The target is a hemerythrin domain-containing protein from Phytoactinopolyspora.

Target sequence: MSESYAQRPDADVERAQAFGEQLVEVHGWLRAELSSIRREVDEFVAGRADAPAATRTPPSLTVQLRTRCLEFCADLHHHHTGEDGILFPALAEDVPELVPVLPKLQQQHMAVGRILDALQATLQDAADTDPAWVRAELARLSAELEAHLSDEEAQIVDAMNAMRQERVDALTAAAEAQAAQE

Starting minibinder: PRRRLTAAERRAVFERARRRIRRRLGLSAGPGAYFLIFILLYNVDWYPDPSTTFEEVLRLVDDRIEEVLAR

Predicted structure:
């Protein structure tokens, strides 16, 4: 068994604790990226607030900022589909007490997903994207996402930290097998 | 003496893996490929030894992804 750098040492307790900590870390990156995007959109909108008499419609967001928004939407969708398709089924098997909770979290994924779908649909039409509408939708997303991430962390992080190594190994194999088929 | 990756280094690993997955799979990337990034990040938590550079860590991530996708 030739292992690259990717293998952790035989510190199974630390690894199990790191698994739930990793979720929190990835959530932190999602929070930070959304906050950064919101700041740039706010500044873009504010920088044009002094436009004199309505001689023209406001210009569209820059290509770079549109691209950041679209990439974030894709990242968050994929994060939730990975949770729904791989992580949550494993939690349901390992921790029966979570079984009633997981559908609630999945409904939150769908609610977030509807906002992401609207953003993606609008931003893909580059000619007419209203930056003020984007700002408002990002604010809605921020509120919905924060409520969701806080609830999810409260519900599942301890269970993820407690996962046995053989379950984490099975998740690894499942992810690798599915990724190889995609 | 083992050194953990910093939060910034772990973010860079995530971004590297995400970009490689997107380049290889494009529209076909789905829950498996994204969860693979999550699992790789979980396994890339420590420098293997004091002489390993962060750029070597990133290359090991690339190599692991390519190995899995070649299956």
């Amino acid at each position: 068994m030739s292992e690259s750098y990717a293998q952790r040492p035989d510190a199974d307790v630390e690894r199990a604790q790191a698994f739930g900590e990793q979720l929190v870390e990835v959530h932190g990156w999602l929070r930070a990226e959304l906050s950064s995007i919101r700041r740039e959109v706010d500044e873009f909108v504010a920088g044009r607030a002094d436009a004199p008499a309505a001689t023209r419609t406001p210009p569209s967001l820059t290509v770079q900022l549109r691209t950041r928004c679209l990439e974030f939407c894709a990242d968050l969708h994929h994060h939730h589909t990975g949770e729904d398709g791989i992580l949550f089924p494993a939690l349901a098997e390992d921790v029966p007490e979570l079984v009633p909770v997981l559908p609630k979290l999945q409904q939150q994924h769908m609610a977030v997903g509807r906002i992401l779908d609207a953003l993606q649909a609008t931003l893909q039409d580059a000619a007419d994207t209203d930056p003020a509408w984007v700002r408002a939708e990002l604010a809605r997303l921020s509120a919905e996402l924060e409520a969701h991430l806080s609830d999810e962390e409260a519900q599942i992080v301890d269970a993820m930290n407690a996962m046995r190594q053989e379950r984490v190994d099975a998740l690894t194999a499942a992810a690798e097998a599915q990724a190889a088929q995609e | 003496p083992r050194r953990r990756l910093t939060a910034a280094e772990r973010r860079a690993v995530f971004e590297r893996a995400r970009r490689r997955i997107r380049r290889r799979l494009g529209l076909s990337a789905g829950p498996g490929a994204y969860f693979l990034i999550f699992i790789l990040l979980y396994n890339v938590d420590w420098y293997p030894d004091p002489s390993t550079t962060f750029e070597e860590v990133l290359r090991l991530v690339d190599d692991r992804i390519e190995e899995v996708l070649a299956r």

All the structures and outcomes here are computational predictions, and none comes from an experiment.

## Mutant 1: W46L and L69W

With W46L in a binder loop and L69W in helix 3, the modelled interaction gets weaker. W46 only grazes the target's R8 and E14, whereas leucine rests against its R15. W69 keeps the contact with target A179 and adds a hydrogen bond to its backbone. These contacts don't explain the loss, and the starting design remains the current lead.

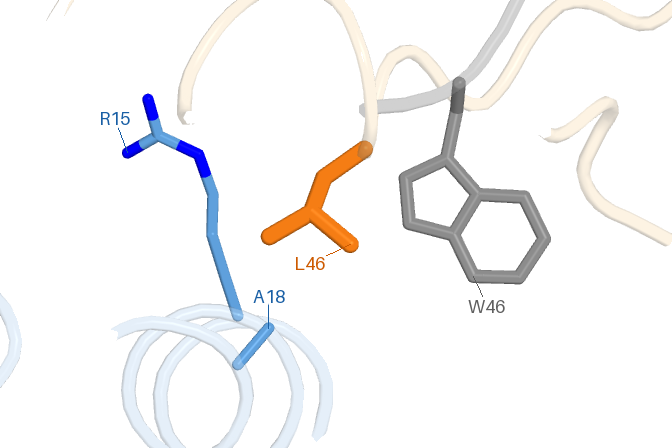
W46L near target R15 and A18, with the old binder laid onto the new pose, the old side chain gray, the new orange and target residues blue. Only one of the repeated predictions is pictured each time, with dashes for its possible hydrogen bonds; the text counts only contacts that most of the models share.

## Mutant 2: L25R

L25R, in helix 1, brings a predicted gain. Leucine hardly reaches the target's terminal E182, but arginine lies against it and hydrogen-bonds to the backbone of target A179. A long, positive side chain probably suits this acidic chain end. This mutant becomes the current lead.

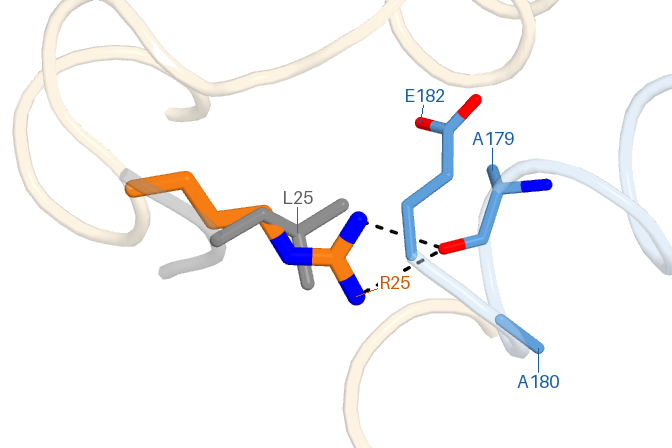
L25R beside target A179, A180 and E182.

## Mutant 3: A29H and F35I

Combining the loop swap A29H with F35I in helix 2 has a negative predicted effect. Histidine leans on target H78, which alanine only brushes. Isoleucine keeps the target's I86 and A175 and picks up G82, but no longer reaches L87. It may fill this greasy patch less well than a ring, though the swaps aren't separated. Neither is kept.

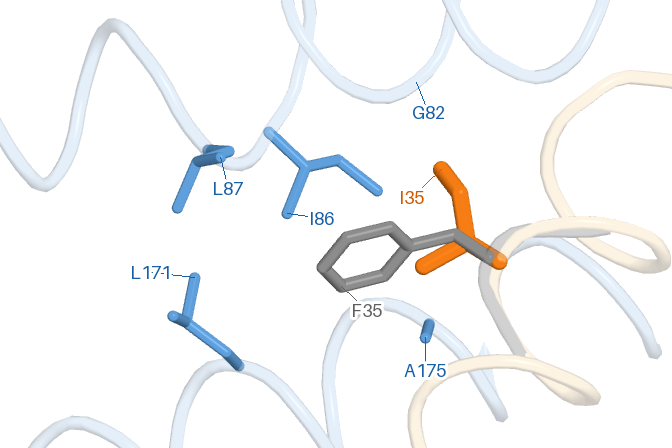
F35I among target G82, I86, L87, L171 and A175.

## Mutant 4: R10H and D45G

The mutant with R10H in helix 1 and D45G in a loop is predicted to bind more weakly, and is dropped. R10 forms a salt bridge with target E25, while the shorter, mostly neutral histidine just skims target Q22. Glycine gives up the contact D45 makes with target A16. Either loss could be responsible.

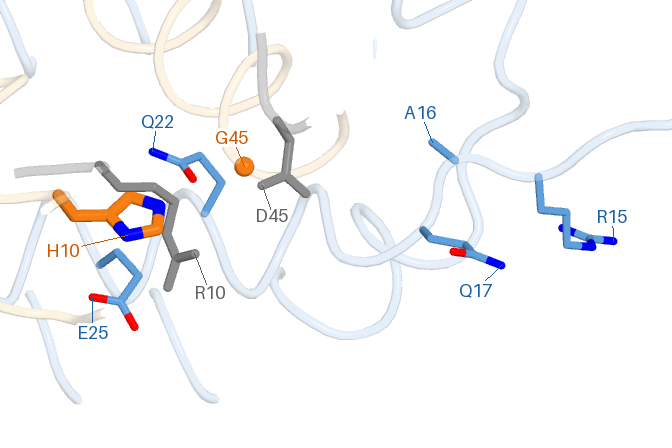
R10H and D45G with target A16, Q22 and E25.

## Mutant 5: D45N and P48Y

With the loop swaps D45N and P48Y, the modelled interaction gets stronger. Where aspartate simply rests on target A16, N45 pairs with it backbone to backbone and hydrogen-bonds to target Q17. Neither residue at 48 holds a steady contact, but the binder's Y47 now settles on target E14 and A16. Either swap could help seat the loop, and both enter the current lead.

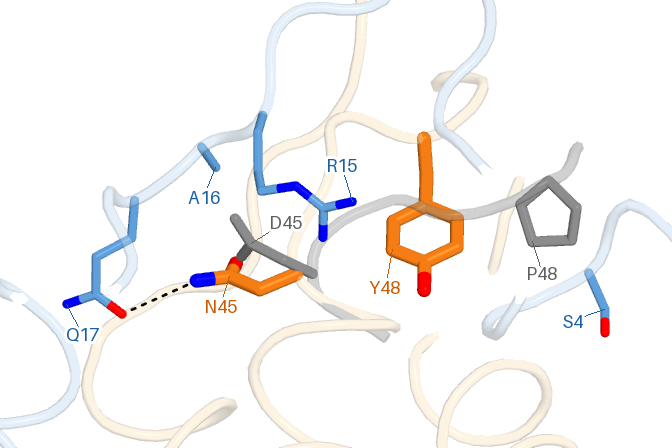
D45N and P48Y near target R15, A16 and Q17.

## Mutant 6: I39V

I39V, in helix 2, leaves predicted binding about the same. Isoleucine touches target F19 and T172, and the shorter valine keeps only T172. Reaching F19 from here seems dispensable. The current lead retains I39.

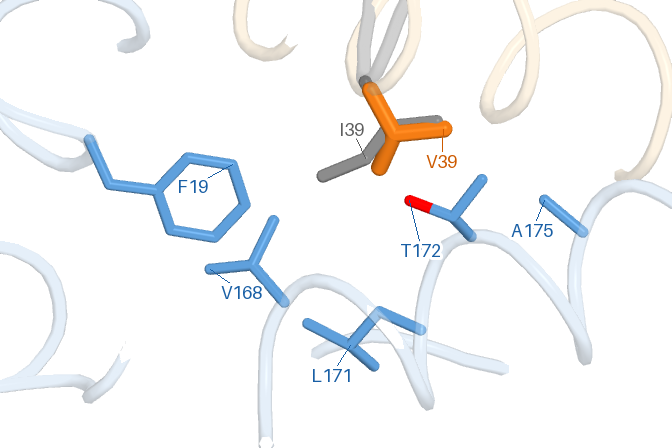
I39V beside target F19 and T172.

## Mutant 7: A7V and Y42Q

A7V in helix 1 and Y42Q in helix 2 produce a large predicted loss, and neither is kept. Position 7 stays at the fringe, near target E25. Y42 lies against the target's R15, F19 and V168; glutamine keeps F19 and the backbone hydrogen bond to Q22 but loses R15 and V168. Removing the broad aromatic surface is the likelier cause.

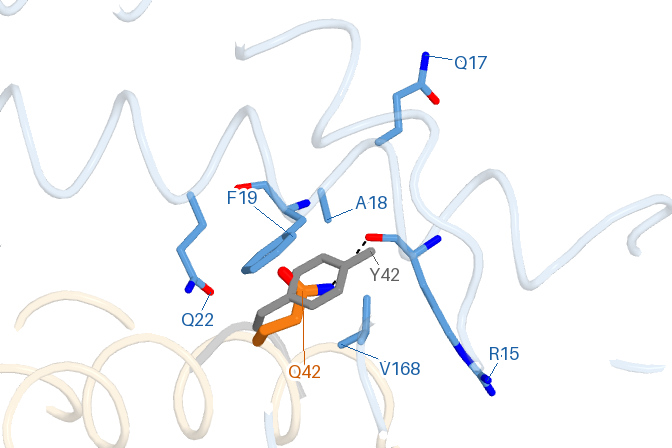
Y42Q among target R15, F19, Q22 and V168.

## Mutant 8: P31Q and L36V

The predicted effect of P31Q and L36V, both in helix 2, is strongly negative. Glutamine keeps proline's contact with target T81 and adds Q178 and E182, while valine trades target A179 for A175. The contacts don't account for so large a drop. Proline may stabilize the helix start, and branched valine is a poorer helix former than leucine. Both swaps are discarded.

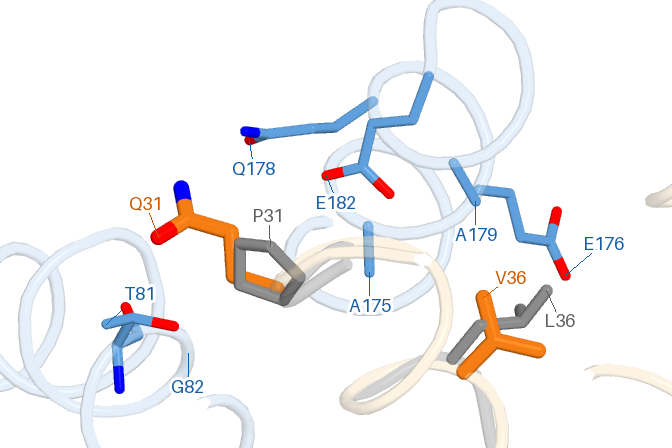
P31Q and L36V with target T81, A175, Q178, A179 and E182.

## Mutant 9: R11K and Y42E

With R11K in helix 1 and Y42E in helix 2, the modelled interaction gets much weaker. Lysine lies on target W29 just as arginine does. Glutamate, however, loses tyrosine's packing and backbone hydrogen bonds and only grazes target Q165, V168 and T172. Again a smaller polar residue seems a poor substitute for the ring. The current lead stands.

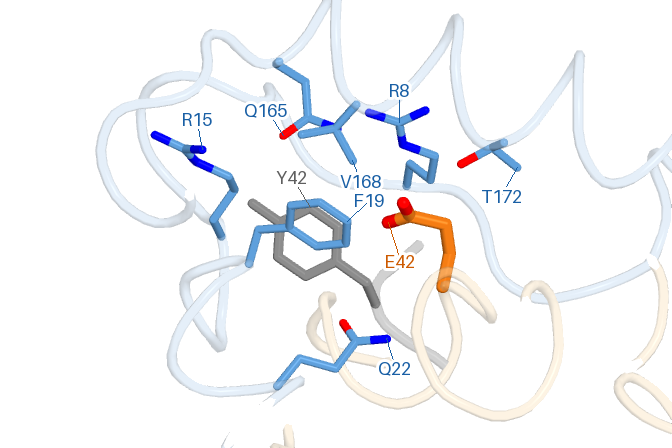
Y42E near target R15, F19, Q165, V168 and T172.

## Mutant 10: N43R and V68I

N43R in helix 2 with V68I in helix 3 gives a predicted loss, so neither carries forward. Arginine stays on target Y5 but exchanges a hydrogen bond to T172 for a salt bridge with D169. Isoleucine adds target A179 to valine's contacts, while the binder's R71 loses its bridge to target E176. The new contacts may not repay the lost ones.

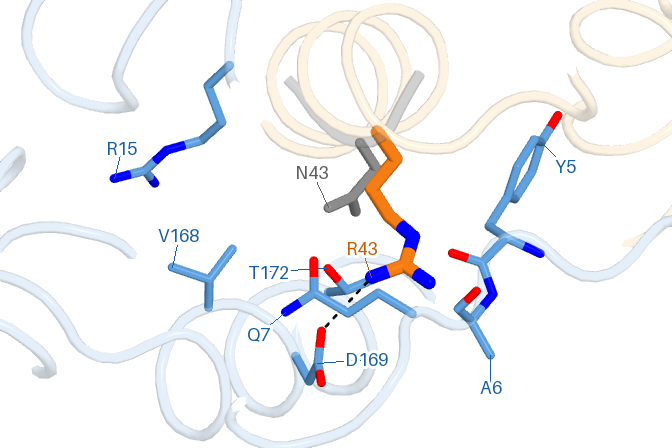
N43R beside target Y5, D169 and T172.

## Mutant 11: F38M and W46M

Putting methionine in helix 2 (F38M) and in the following loop (W46M) is predicted to make the design bind more weakly. F38 nestles among the target's F19, Q22, L23, V26 and M160, and methionine loses Q22 and M160. M46 also lets go of target V13. A flexible chain probably fills the pocket at 38 less well than a flat ring. The current lead is unchanged.

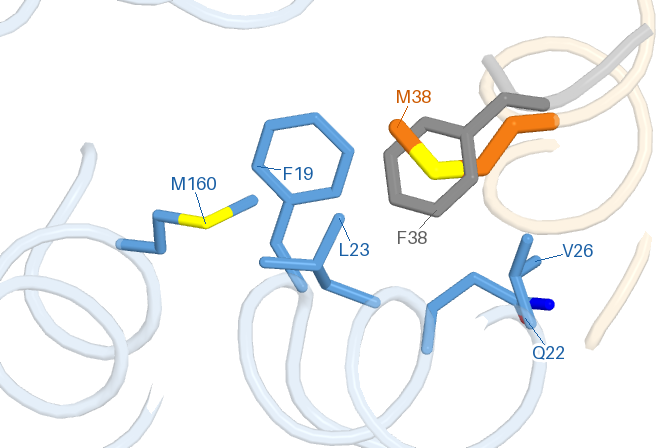
F38M among target F19, Q22, L23, V26 and M160.

## Mutant 12: W46Q

On its own, the loop swap W46Q has an essentially neutral predicted effect. Tryptophan's contact with target V13 gives way to a hydrogen bond with the backbone of target Q17. This tolerance points toward F38M as the previous mutant's problem, without proving it. W46 stays.

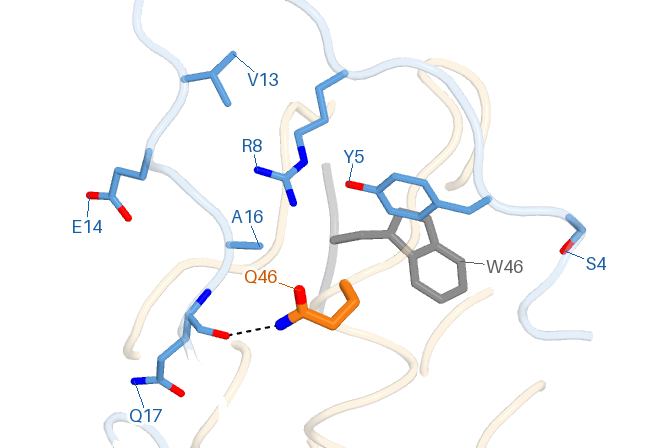
W46Q near target V13 and Q17.

## Mutant 13: R18K and Y34N

The mutant carrying R18K in helix 1 and Y34N in helix 2 is predicted to bind more tightly. Lysine preserves the salt bridge to target D75 and also packs against it. Tyrosine spreads over target D75, H78 and H79, whereas asparagine touches only H78. The binder's R22 leaves target E71 and hydrogen-bonds to H78, perhaps using the freed space. The pair joins the current lead, with the credit unresolved.

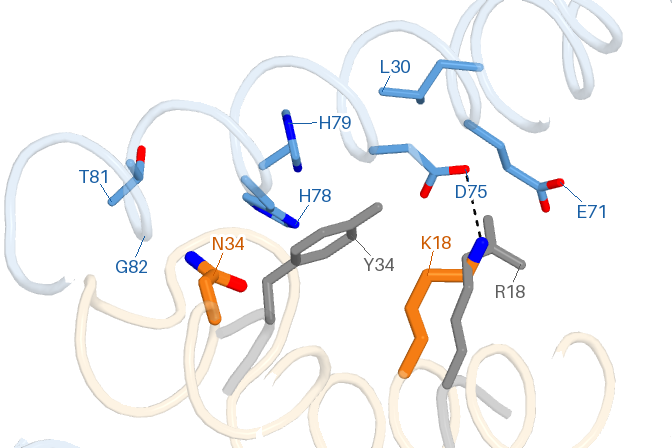
Y34N and R18K with target E71, D75, H78 and H79.

## Mutant 14: F14N and R71F

F14N in helix 1 and R71F at the binder's end cause a large predicted loss, and are not kept. In the current lead, F14 covers target V26 and W29, and R71 bridges to target E176. The mutant has no reliable modelled placement, so its contacts can't be read. Losing either the hydrophobic cover or the charge pair could matter.

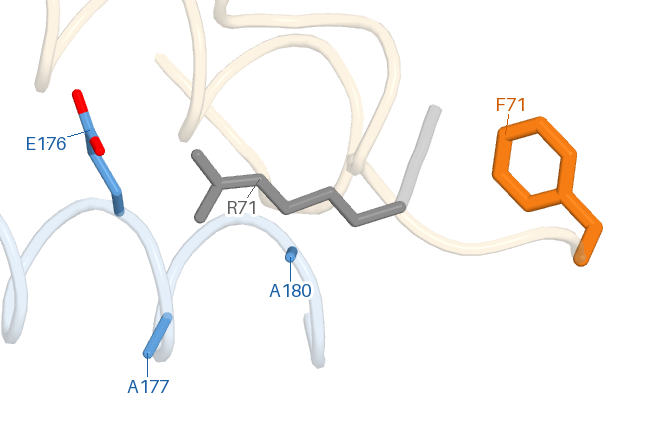
R71F near target E176 and A180, with the mutant laid onto the earlier design's pose.

## Mutant 15: F14L

Predicted binding hardly changes with F14L in helix 1. Leucine loses target V26 but still rests on W29, suggesting that a sizeable hydrophobic side chain suffices without being aromatic. The current lead keeps F14.

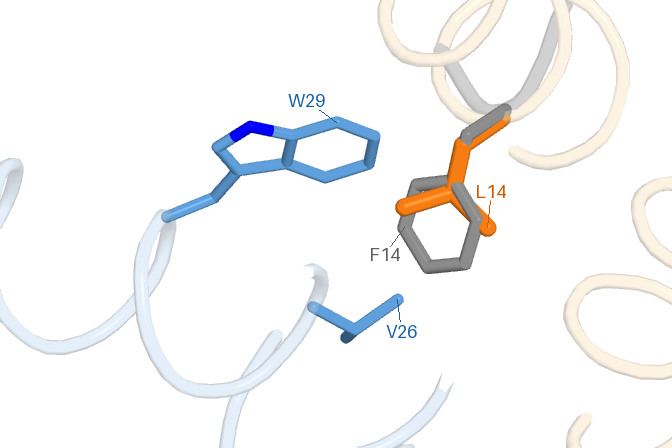
F14L beside target V26 and W29.

## Mutant 16: R22K and F38Y

For R22K in helix 1 with F38Y in helix 2, the predicted effect is negative. Lysine keeps the bridge to target D75 but loses the hydrogen bond to H78. Tyrosine retains phenylalanine's contacts and adds hydrogen bonds to the backbone of target F19 and L23. Burying a hydroxyl may cost more than it returns, or the lysine may be responsible. Neither is adopted.

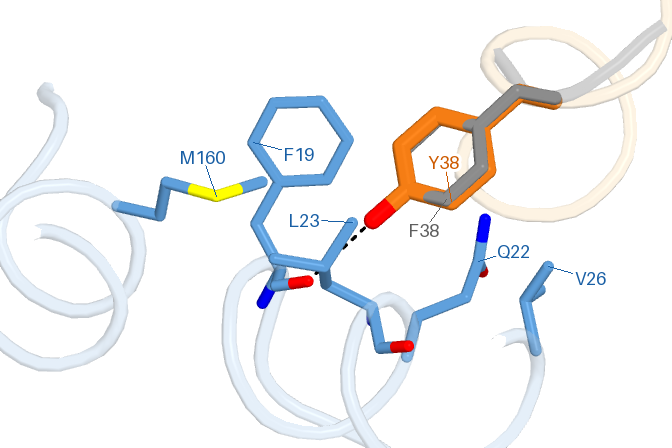
F38Y among target F19, Q22, L23, V26 and M160.

## Mutant 17: Y47G and Y48W

The loop swaps Y47G and Y48W yield no clear predicted gain or loss. Glycine replaces tyrosine's packing on target E14, R15 and A16 with a backbone hydrogen bond to E14. Tryptophan reaches target A6 and Q7, where Y48 has no stable partner. The changes may offset each other, and the current lead stays.

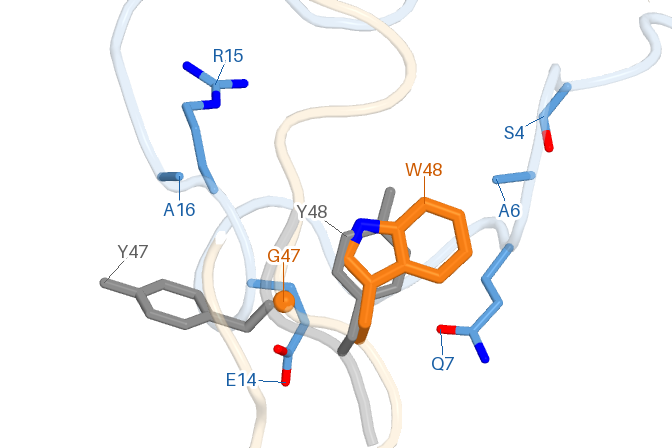
Y47G and Y48W near target A6, Q7, E14, R15 and A16.

## What the predictions favor

The best design is mutant 13, which carries R18K, L25R, Y34N, D45N and P48Y and is predicted to bind much more tightly than the start.

Final sequence: PRRRLTAAERRAVFERAKRRIRRRRGLSAGPGANFLIFILLYNVNWYYDPSTTFEEVLRLVDDRIEEVLAR

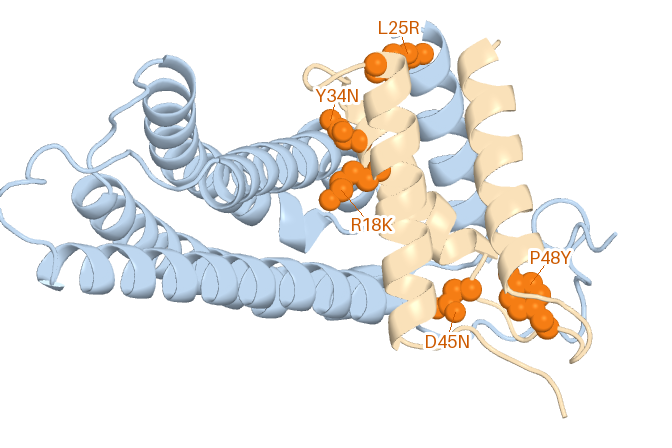
The whole final complex, with the target pale blue, the binder pale orange and side chains that differ from the start as orange spheres.

The predictions favor an aromatic core on binder helix 2: F35 against target I86 and L87, F38 among target F19, L23, V26 and M160, and Y42 across target R15, F19 and V168. Binder position 14 seems to need hydrophobic bulk over target W29, and leucine serves as well as phenylalanine.

Around this core, they favor positive binder residues facing target acids: R10 at E25, K18 and R22 at D75, R25 at E182, and R71 at E176. Small polar asparagines fit at binder positions 34 and 45, while 39 and the loop from 46 to 48 allow some variation.

They argue against polar replacements for Y42, shrinking F35 or F38, changing P31 and L36 together, and assuming that extra contacts mean a predicted gain. Most of this rests on paired swaps, and L25R is the only predicted gain traced to a single swap.